# Mutating an antibody Fv against a bacterial DUF1905 protein

The target was a bacterial DUF1905 domain-containing protein, possibly a single domain of it. The site combined an acidic helix with neighbouring strands and loops.

Target sequence: MTFTFDARLWRWREGSWFFVTLPHDVSDEIDDATAGMTGGFGAVKVAVRVGATEWSTSIFPSKEEKSFVLPVKKAVRSAEDLHEGSTTTFQLTLV

Starting heavy and light variable domains: VH: EVQLQQSGAELVKPGASVKLSCTASGFIPEDRRIHWVKQRPEKGLEWIGRINTLFERQKYDPKFQDKATITADTSSNTAYLQLSSLTSEDTAVYYCAGSSNGGLIYWGQGTTLTVSS VL: DIQMTQSPASLSASVGETVTITCRASGNIGKYLAWYQQKQGKSPQLLVYNKRRLKDGVPSRFSGSGSGTQYSLKINSLQPEDFGSYYCQHNKKSTYTFGGGTKLEIK

Structure prediction before any mutation:
């Protein structure tokens, strides 16, 4: 299953972690599809593409965001010139 | 084995409100998505809505958006359906159900609500 | 707003016959289709999900098929315990809409 969506990059508090929030409908479909297959804490393993960069990670549920959140590591941000507030297209595939 | 246990039958007057409950026993991921389904006598099934406790978010069929409120208490594994401004059209059996993989896999036994003068 | 039109509304058949129940969606729902059985006085039970996947414990004489907007539930070699009501349901984009139901009566 592959999902394509636009999302804005945001910084977790004043720390070094950056995330995007998945659209509600995308998170709902992922949660419905992965029941009984999640890792600890409801994490879902994914392969992600932005521009020319691909990487593997997990998405995590967030009650504050009312959705899954996707961490975007520094290597990806540097490669794709992403900064706080940047909006770009993500392609996310369930592994 | 998962079981969904629903609250007992209710007899209420028009204009009142009622709160029905659905408690999950057992440990499975399906209890984080609890749906409510209405079935009037001699009628088919109507989806009311669901709550996803992972995201603390509800979704409703538009025809029930002003009639129904779905809440949950995760510490007790209980979901609630509140129905307001009751009329005879609300007389029905109400089911709760847990969803997984695009299906309503586990069903409660149903709660009969009768709205009568 | 995708609506489900289920047919027939009622059906009579004998033990051993093969019956087919159909659902039409007002828009493309892909694989997001489920079938339920409800026996008199009981809660509904899931039979088929993702249009053709049988829930564990459902006999292989049940089969689901279809694509786009047209879907069918087939029951081969009808048994006495298959008597009851059947409902289709789409769940595209995590909204859930039931068809009107089919009452299957044994002759």
């Amino acid at each position: 299953m592959t999902f394509t969506f636009d999302a804005r990059l945001w910084r977790w508090r004043e720390g070094s972690w950056f995330f995007v929030t998945l659209p509600h409908d995308v998170s709902d479909e992922i949660d419905d599809a992965t029941a009984g297959m999640t890792g600890g804490f409801g994490a879902v393993k994914v392969a992600v593409r932005v521009g020319a960069t691909e990487w593997s990670t997990s998405i995590f549920p967030s009650k504050e965001e009312k959705s899954f959140v996707l961490p975007v590591k520094k290597a990806v941000r540097s490669a794709e010139d992403l900064h706080e507030g940047s909006t770009t297209t993500f392609q996310l595939t369930l592994v | 084995e998962v079981q969904l246990q629903q609250s007992g039958a209710e007899l209420v007057k028009p204009g009142a409100s009622v709160k029905l409950s659905c408690t999950a026993s057992g440990f499975i991921p399906e209890d984080r998505r609890i749906h409510w389904v209405k079935q009037r006598p001699e009628k088919g099934l109507e989806w009311i809505g669901r709550i996803n406790t992972l995201f603390e978010r509800q979704k409703y069929d538009p025809k029930f958006q002003d009639k129904a409120t779905i809440t949950a208490d995760t510490s007790s594994n209980t979901a609630y359906l509140q129905l307001s401004s009751l009329t005879s059209e609300d007389t029905a059996v109400y089911y709760c159900a847990g969803s997984s993989n695009g299906g309503l896999i586990y069903w409660g036994q149903g709660t009969t609500l009768t709205v009568s003068s | 707003d995708i609506q489900m039109t289920q047919s027939p509304a009622s059906l009579s058949a004998s033990v051993g016959e093969t019956v087919t129940i159909t659902c039409r969606a007002s828009g493309n729902i892909g694989k997001y289709l489920a079938w339920y059985q409800q026996k008199q006085g009981k809660s509904p039970q899931l039979l088929v999900y993702n249009k053709r996947r049988l829930k564990d414990g459902v006999p292989s004489r049940f089969s689901g098929s279809g694509s786009g907007t047209q879907y069918s539930l087939k029951i081969n070699s009808l048994q006495p315990e298959d008597f009851g009501s059947y409902y289709c349901q789409h769940n595209k984009k995590s909204t859930y809409t039931f068809g009107g139901g089919t009452k299957l009566e044994i002759k």

All structures and outcomes described here were predicted by a model, and none was measured in an experiment. Residues were numbered sequentially along each chain, without an antibody numbering scheme.

## Heavy CDR-H2 and the target strands

The first mutant carried heavy p.Phe55Ile, at a ring that lay against target Ser27, Asp31, Pro61, Lys66, Ser67 and Phe68. It was expected to hurt, and the starting design remained the current lead. The pose shifted: isoleucine reached target Ser62 but lost Ser27, Asp31 and Phe68, while heavy Glu56 lost its salt bridge to target Lys63. The shorter side chain probably could not span helix and strands.

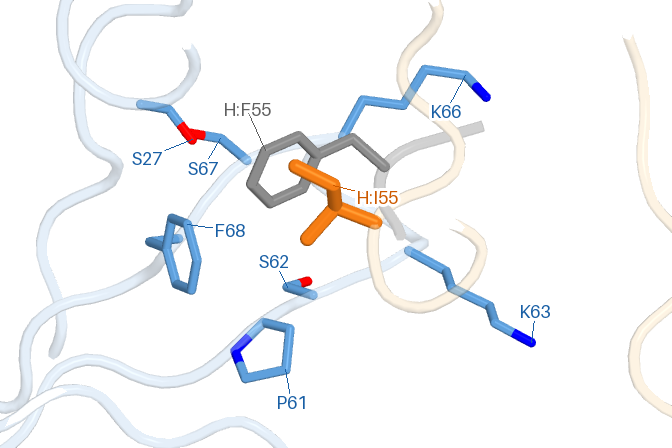
Heavy p.Phe55Ile, with the old side chain gray, the new one orange, and target residues including Ser27, Pro61 and Phe68 blue. Each close-up shows one of several predicted models, with close polar atoms joined by dashes; the text counts only contacts that most of the models share.

Heavy p.Leu54Ala shortened a side chain that rested on target Pro61. This mutation was expected to help and entered the current lead. Alanine only grazed target Pro61, Ser62 and Lys63. The contacts did not explain the gain, although less bulk may have let the loop settle more easily.

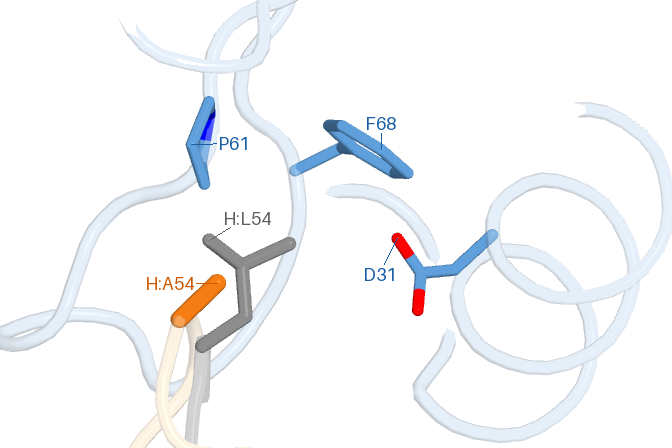
Heavy p.Leu54Ala beside target Asp31, Pro61 and Phe68.

Heavy p.Phe55Leu replaced the ring lying between the target's helix and strands. It was expected to hurt badly and was dropped. Leucine kept only target Pro61 and Ser67, suggesting that hydrophobicity could not substitute for the ring's size and shape.

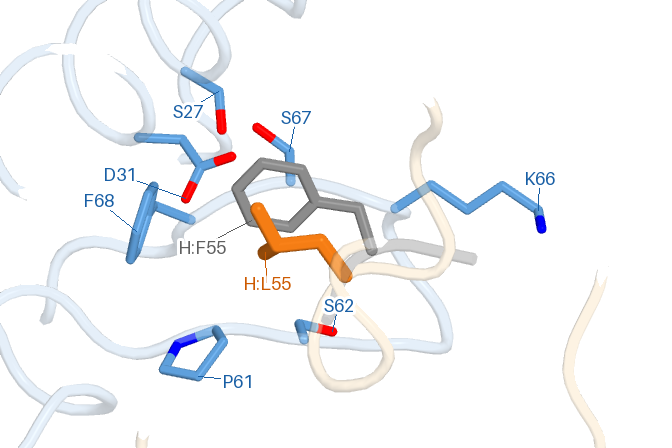
Heavy p.Phe55Leu among target Ser27, Asp31, Pro61, Ser67 and Phe68.

## Heavy CDR-H3 and CDR-H2 around the helix

In CDR-H3, heavy p.Asn101Tyr changed a residue that brushed target Asp32 and Ala35. Expected to help, this mutant became the current lead, with heavy Ala54 retained. Tyrosine lay against target Ala33, probably covering a small nonpolar patch that asparagine had left exposed.

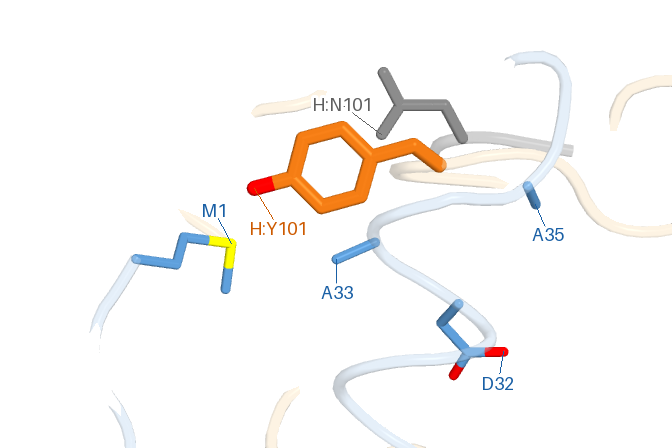
Heavy p.Asn101Tyr near target Asp32, Ala33 and Ala35.

Heavy p.Phe55Ile recurred on this background, where the ring still touched both helix and strands. Here it was expected to hurt severely and was discarded. Isoleucine held target Pro61, Lys66 and Ser67 but again lost Ser27, Asp31 and Phe68. A new salt bridge from heavy Arg50 to target Asp31 apparently could not compensate.

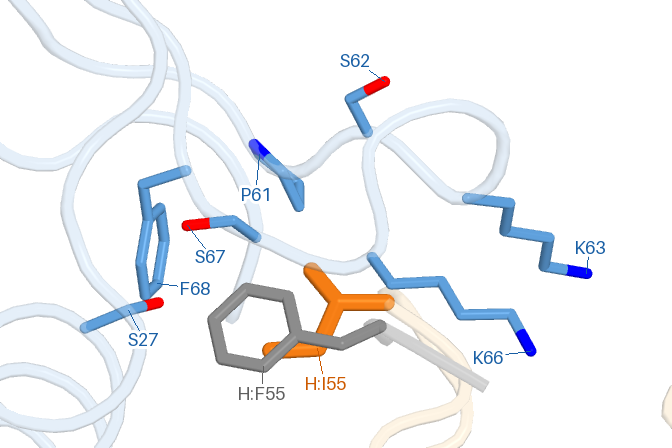
Heavy p.Phe55Ile with target Ser27, Pro61, Lys66, Ser67 and Phe68.

Heavy p.Phe55Met put a long, flexible side chain into the same space. The mutation was expected to hurt greatly, so phenylalanine stayed. Methionine preserved the ring's partners except target Ser27, but probably filled the space less snugly than a flat, rigid ring. As with isoleucine and leucine, heavy Arg57 lost its hydrogen bond to the backbone of target Lys66.

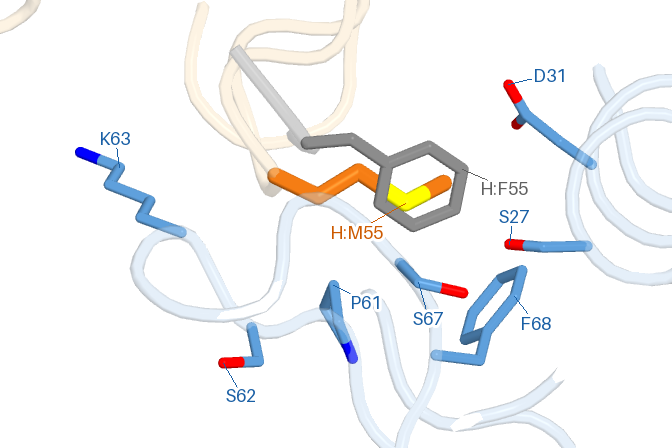
Heavy p.Phe55Met among target Ser27, Asp31, Pro61 and Phe68.

Heavy p.Ser99Asn enlarged a CDR-H3 residue with no stable target contact. It was expected to hurt and was not kept. Asparagine skimmed target Asp32 and Ala35, while heavy Tyr101 came away from target Ala33. Useful packing seemed to have been traded for marginal contacts.

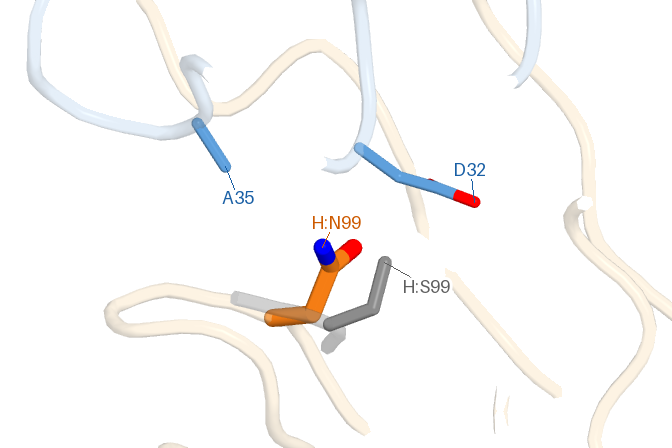
Heavy p.Ser99Asn near target Asp32 and Ala35.

In CDR-H2, heavy p.Lys59Pro replaced a lysine that formed a salt bridge with target Asp28. This was expected to hurt severely, and the current lead stood. The mutant could not be placed reliably on the target. Proline removes both the charge and a backbone hydrogen-bond donor, so lost attraction, a distorted backbone or both could have been responsible.

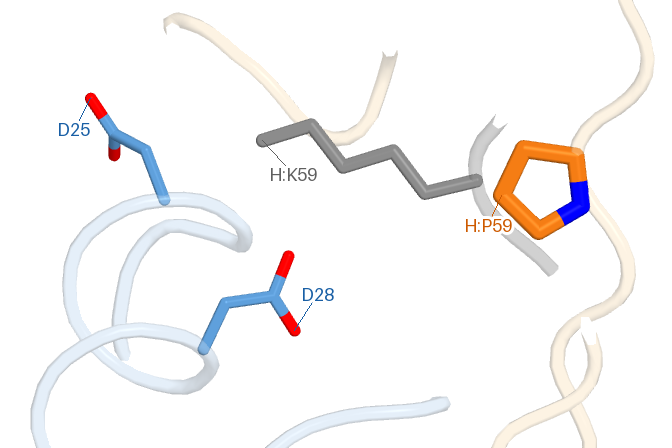
Heavy p.Lys59Pro with target Asp25 and Asp28.

## The loop beyond the helix

Heavy p.Pro29Glu altered a CDR-H1 position that had no persistent target contact in the current lead. It was expected to make little difference and was left behind. Glutamate just reached target Thr38, and light Ser94 lost its hydrogen bond to the backbone of target Asp28. The position appeared to be peripheral.

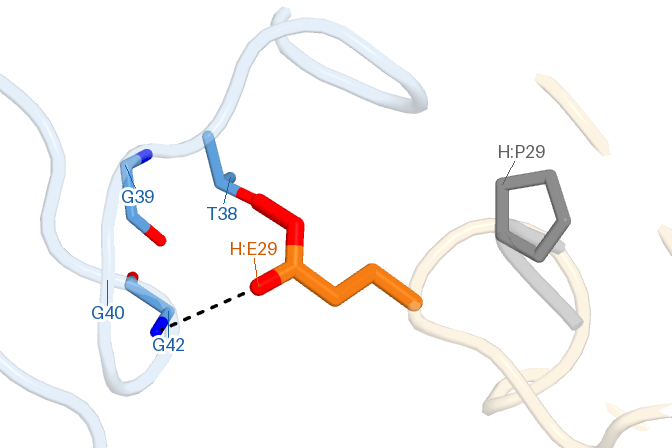
Heavy p.Pro29Glu near target Thr38, Gly39, Gly40 and Gly42.

Heavy p.Ser100Gln lengthened a CDR-H3 side chain that lightly touched target Ala35 and Gly36. It was expected neither to help nor to hurt, and serine stayed. Glutamine settled on target Ala35, heavy Arg33 bonded to the backbone of target Thr34, and heavy Tyr101 exchanged target Ala33 for packing and a backbone hydrogen bond with Thr34. Gains and losses may have cancelled.

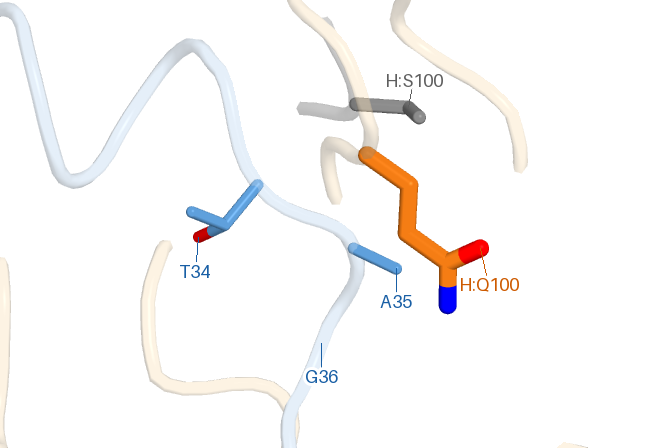
Heavy p.Ser100Gln beside target Thr34, Ala35 and Gly36.

## Around the helix aspartates

In CDR-H1, heavy p.Arg33His replaced a salt-bridge partner of target Asp31. The mutation was expected to hurt badly and was rejected. Histidine still touched Asp31 and hydrogen-bonded to it. Being shorter and mostly neutral, however, it probably could not match arginine's attraction to this acidic surface.

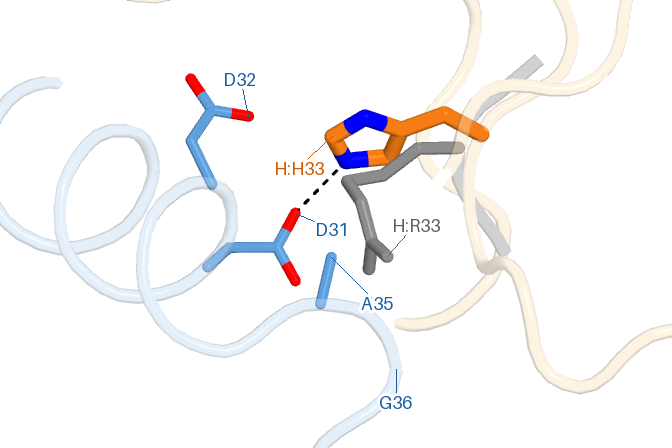
Heavy p.Arg33His with target Asp31, Asp32 and Ala35.

The next mutant combined heavy p.Phe55Ile, at the ring spanning helix and strands, with light p.Tyr96Ala, at a CDR-L3 residue that grazed target Asp32. Together they were expected to hurt greatly, and neither was kept. Isoleucine retained only target Pro61 and Ser67, alanine made no lasting contact, and heavy Arg50 lost its salt bridge to target Asp28. The heavy mutation had been very costly alone on this background, so the light mutation's share was unclear.

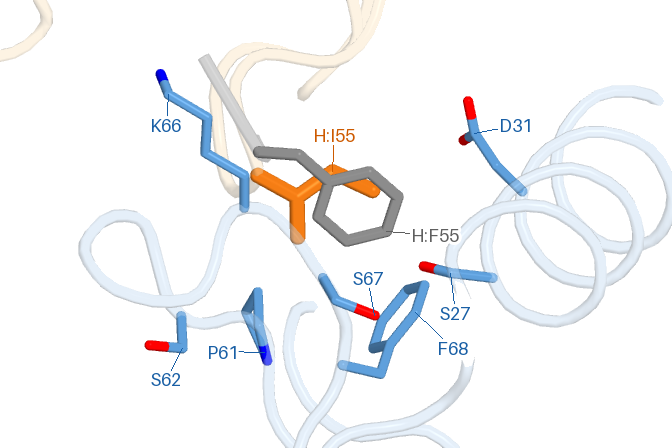
Heavy p.Phe55Ile among target Ser27, Asp31, Pro61, Ser67 and Phe68.

Heavy p.Arg32His changed the other CDR-H1 arginine paired with target Asp31. It was expected to leave things about the same and was not adopted. Histidine lay against Asp31 and hydrogen-bonded to it, while heavy Glu30 gained contact with target Ala35. A polar contact apparently sufficed here, unlike at heavy position 33.

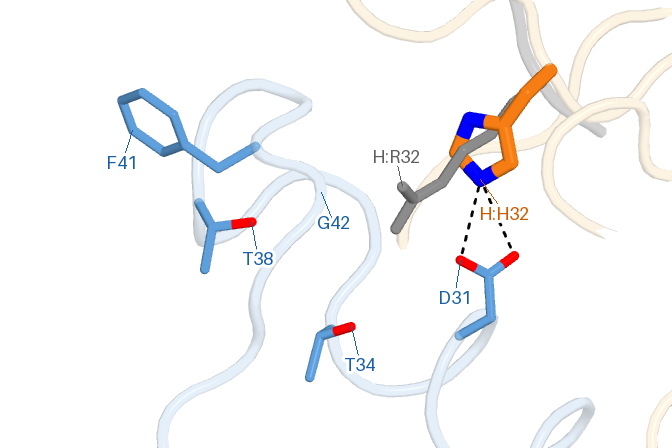
Heavy p.Arg32His near target Asp31, Thr34 and Phe41.

Heavy p.Arg32Asn replaced the same salt-bridging arginine with a short amide. This one was expected to hurt, so arginine remained. Asparagine found no stable partner, and heavy Tyr101 lost target Ala33. Taken with the histidine mutant, this suggested that reaching target Asp31 mattered more here than charge.

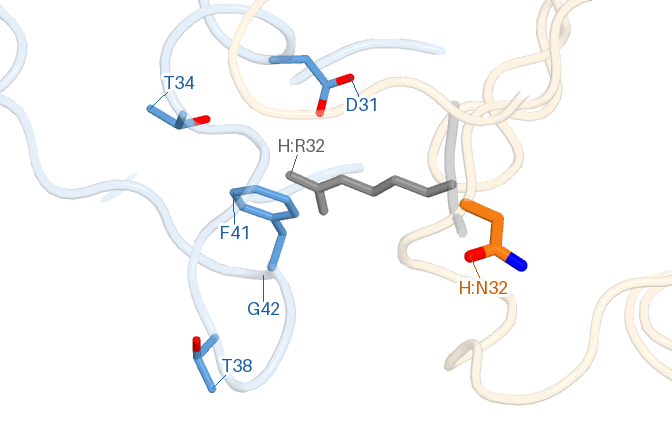
Heavy p.Arg32Asn near target Asp31, Thr34 and Phe41.

## The target lysines and light CDR-L1

Heavy p.Glu56Asp came together with light p.Tyr32Asn. The CDR-H2 glutamate had packed and formed a salt bridge with target Lys63, and made a backbone hydrogen bond to target Lys66; the CDR-L1 tyrosine had only brushed target Met1. The pair was expected to help and joined the current lead. Aspartate kept the packing and hydrogen bond but moved its salt bridge to target Lys66, while light Asn32 had no stable contact. The shorter acid may have fitted these lysines better, but neither mutation was tested alone.

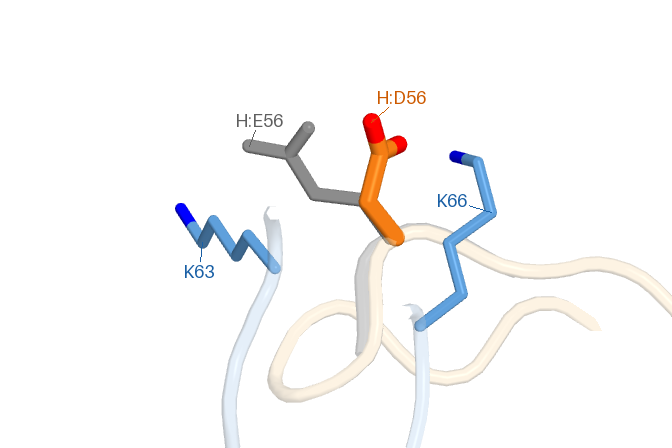
Heavy p.Glu56Asp with target Lys63 and Lys66.

## The whole interface

The best design carried heavy p.Leu54Ala, p.Glu56Asp and p.Asn101Tyr, plus light p.Tyr32Asn. It was predicted to be far better than the start, with a confidently modelled interface.

Final sequences: VH: EVQLQQSGAELVKPGASVKLSCTASGFIPEDRRIHWVKQRPEKGLEWIGRINTAFDRQKYDPKFQDKATITADTSSNTAYLQLSSLTSEDTAVYYCAGSSYGGLIYWGQGTTLTVSS VL: DIQMTQSPASLSASVGETVTITCRASGNIGKNLAWYQQKQGKSPQLLVYNKRRLKDGVPSRFSGSGSGTQYSLKINSLQPEDFGSYYCQHNKKSTYTFGGGTKLEIK

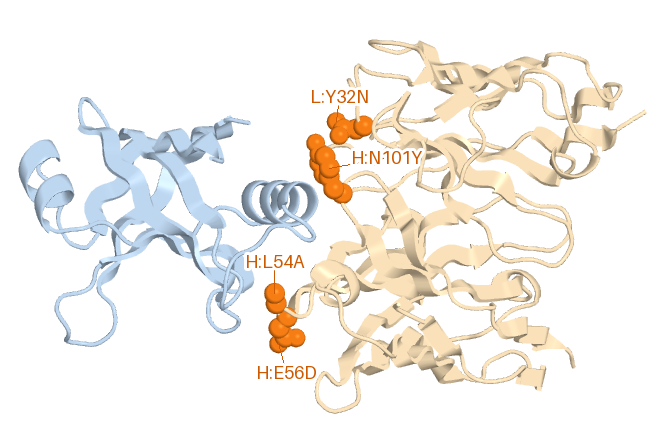
The final complex, with the target pale blue, the binder pale orange and side chains that differ from the start as orange spheres.

The predictions favored positive charge facing the acidic helix: heavy Arg32 and Arg33 at target Asp31, heavy Arg50 at target Asp28 and Asp32, and heavy Arg57 and Lys59 at target Asp28. Heavy Asn52 and light Ser94 added hydrogen bonds, although these, like heavy Arg50 and Arg57, were never mutated. Between helix and strands, the preference was for the aromatic ring of heavy Phe55 beside a small residue at heavy 54, while tyrosine suited heavy 101 over target Ala33. Aspartate at heavy 56, facing the target lysines, was favored in combination with light Asn32.

The changes to avoid were aliphatic replacements for heavy Phe55, histidine at heavy 33, proline at heavy 59 and, less severely, asparagine at heavy 32 or 99. Extra contact with the loop beyond the helix, from heavy 29 or 100, brought no predicted benefit.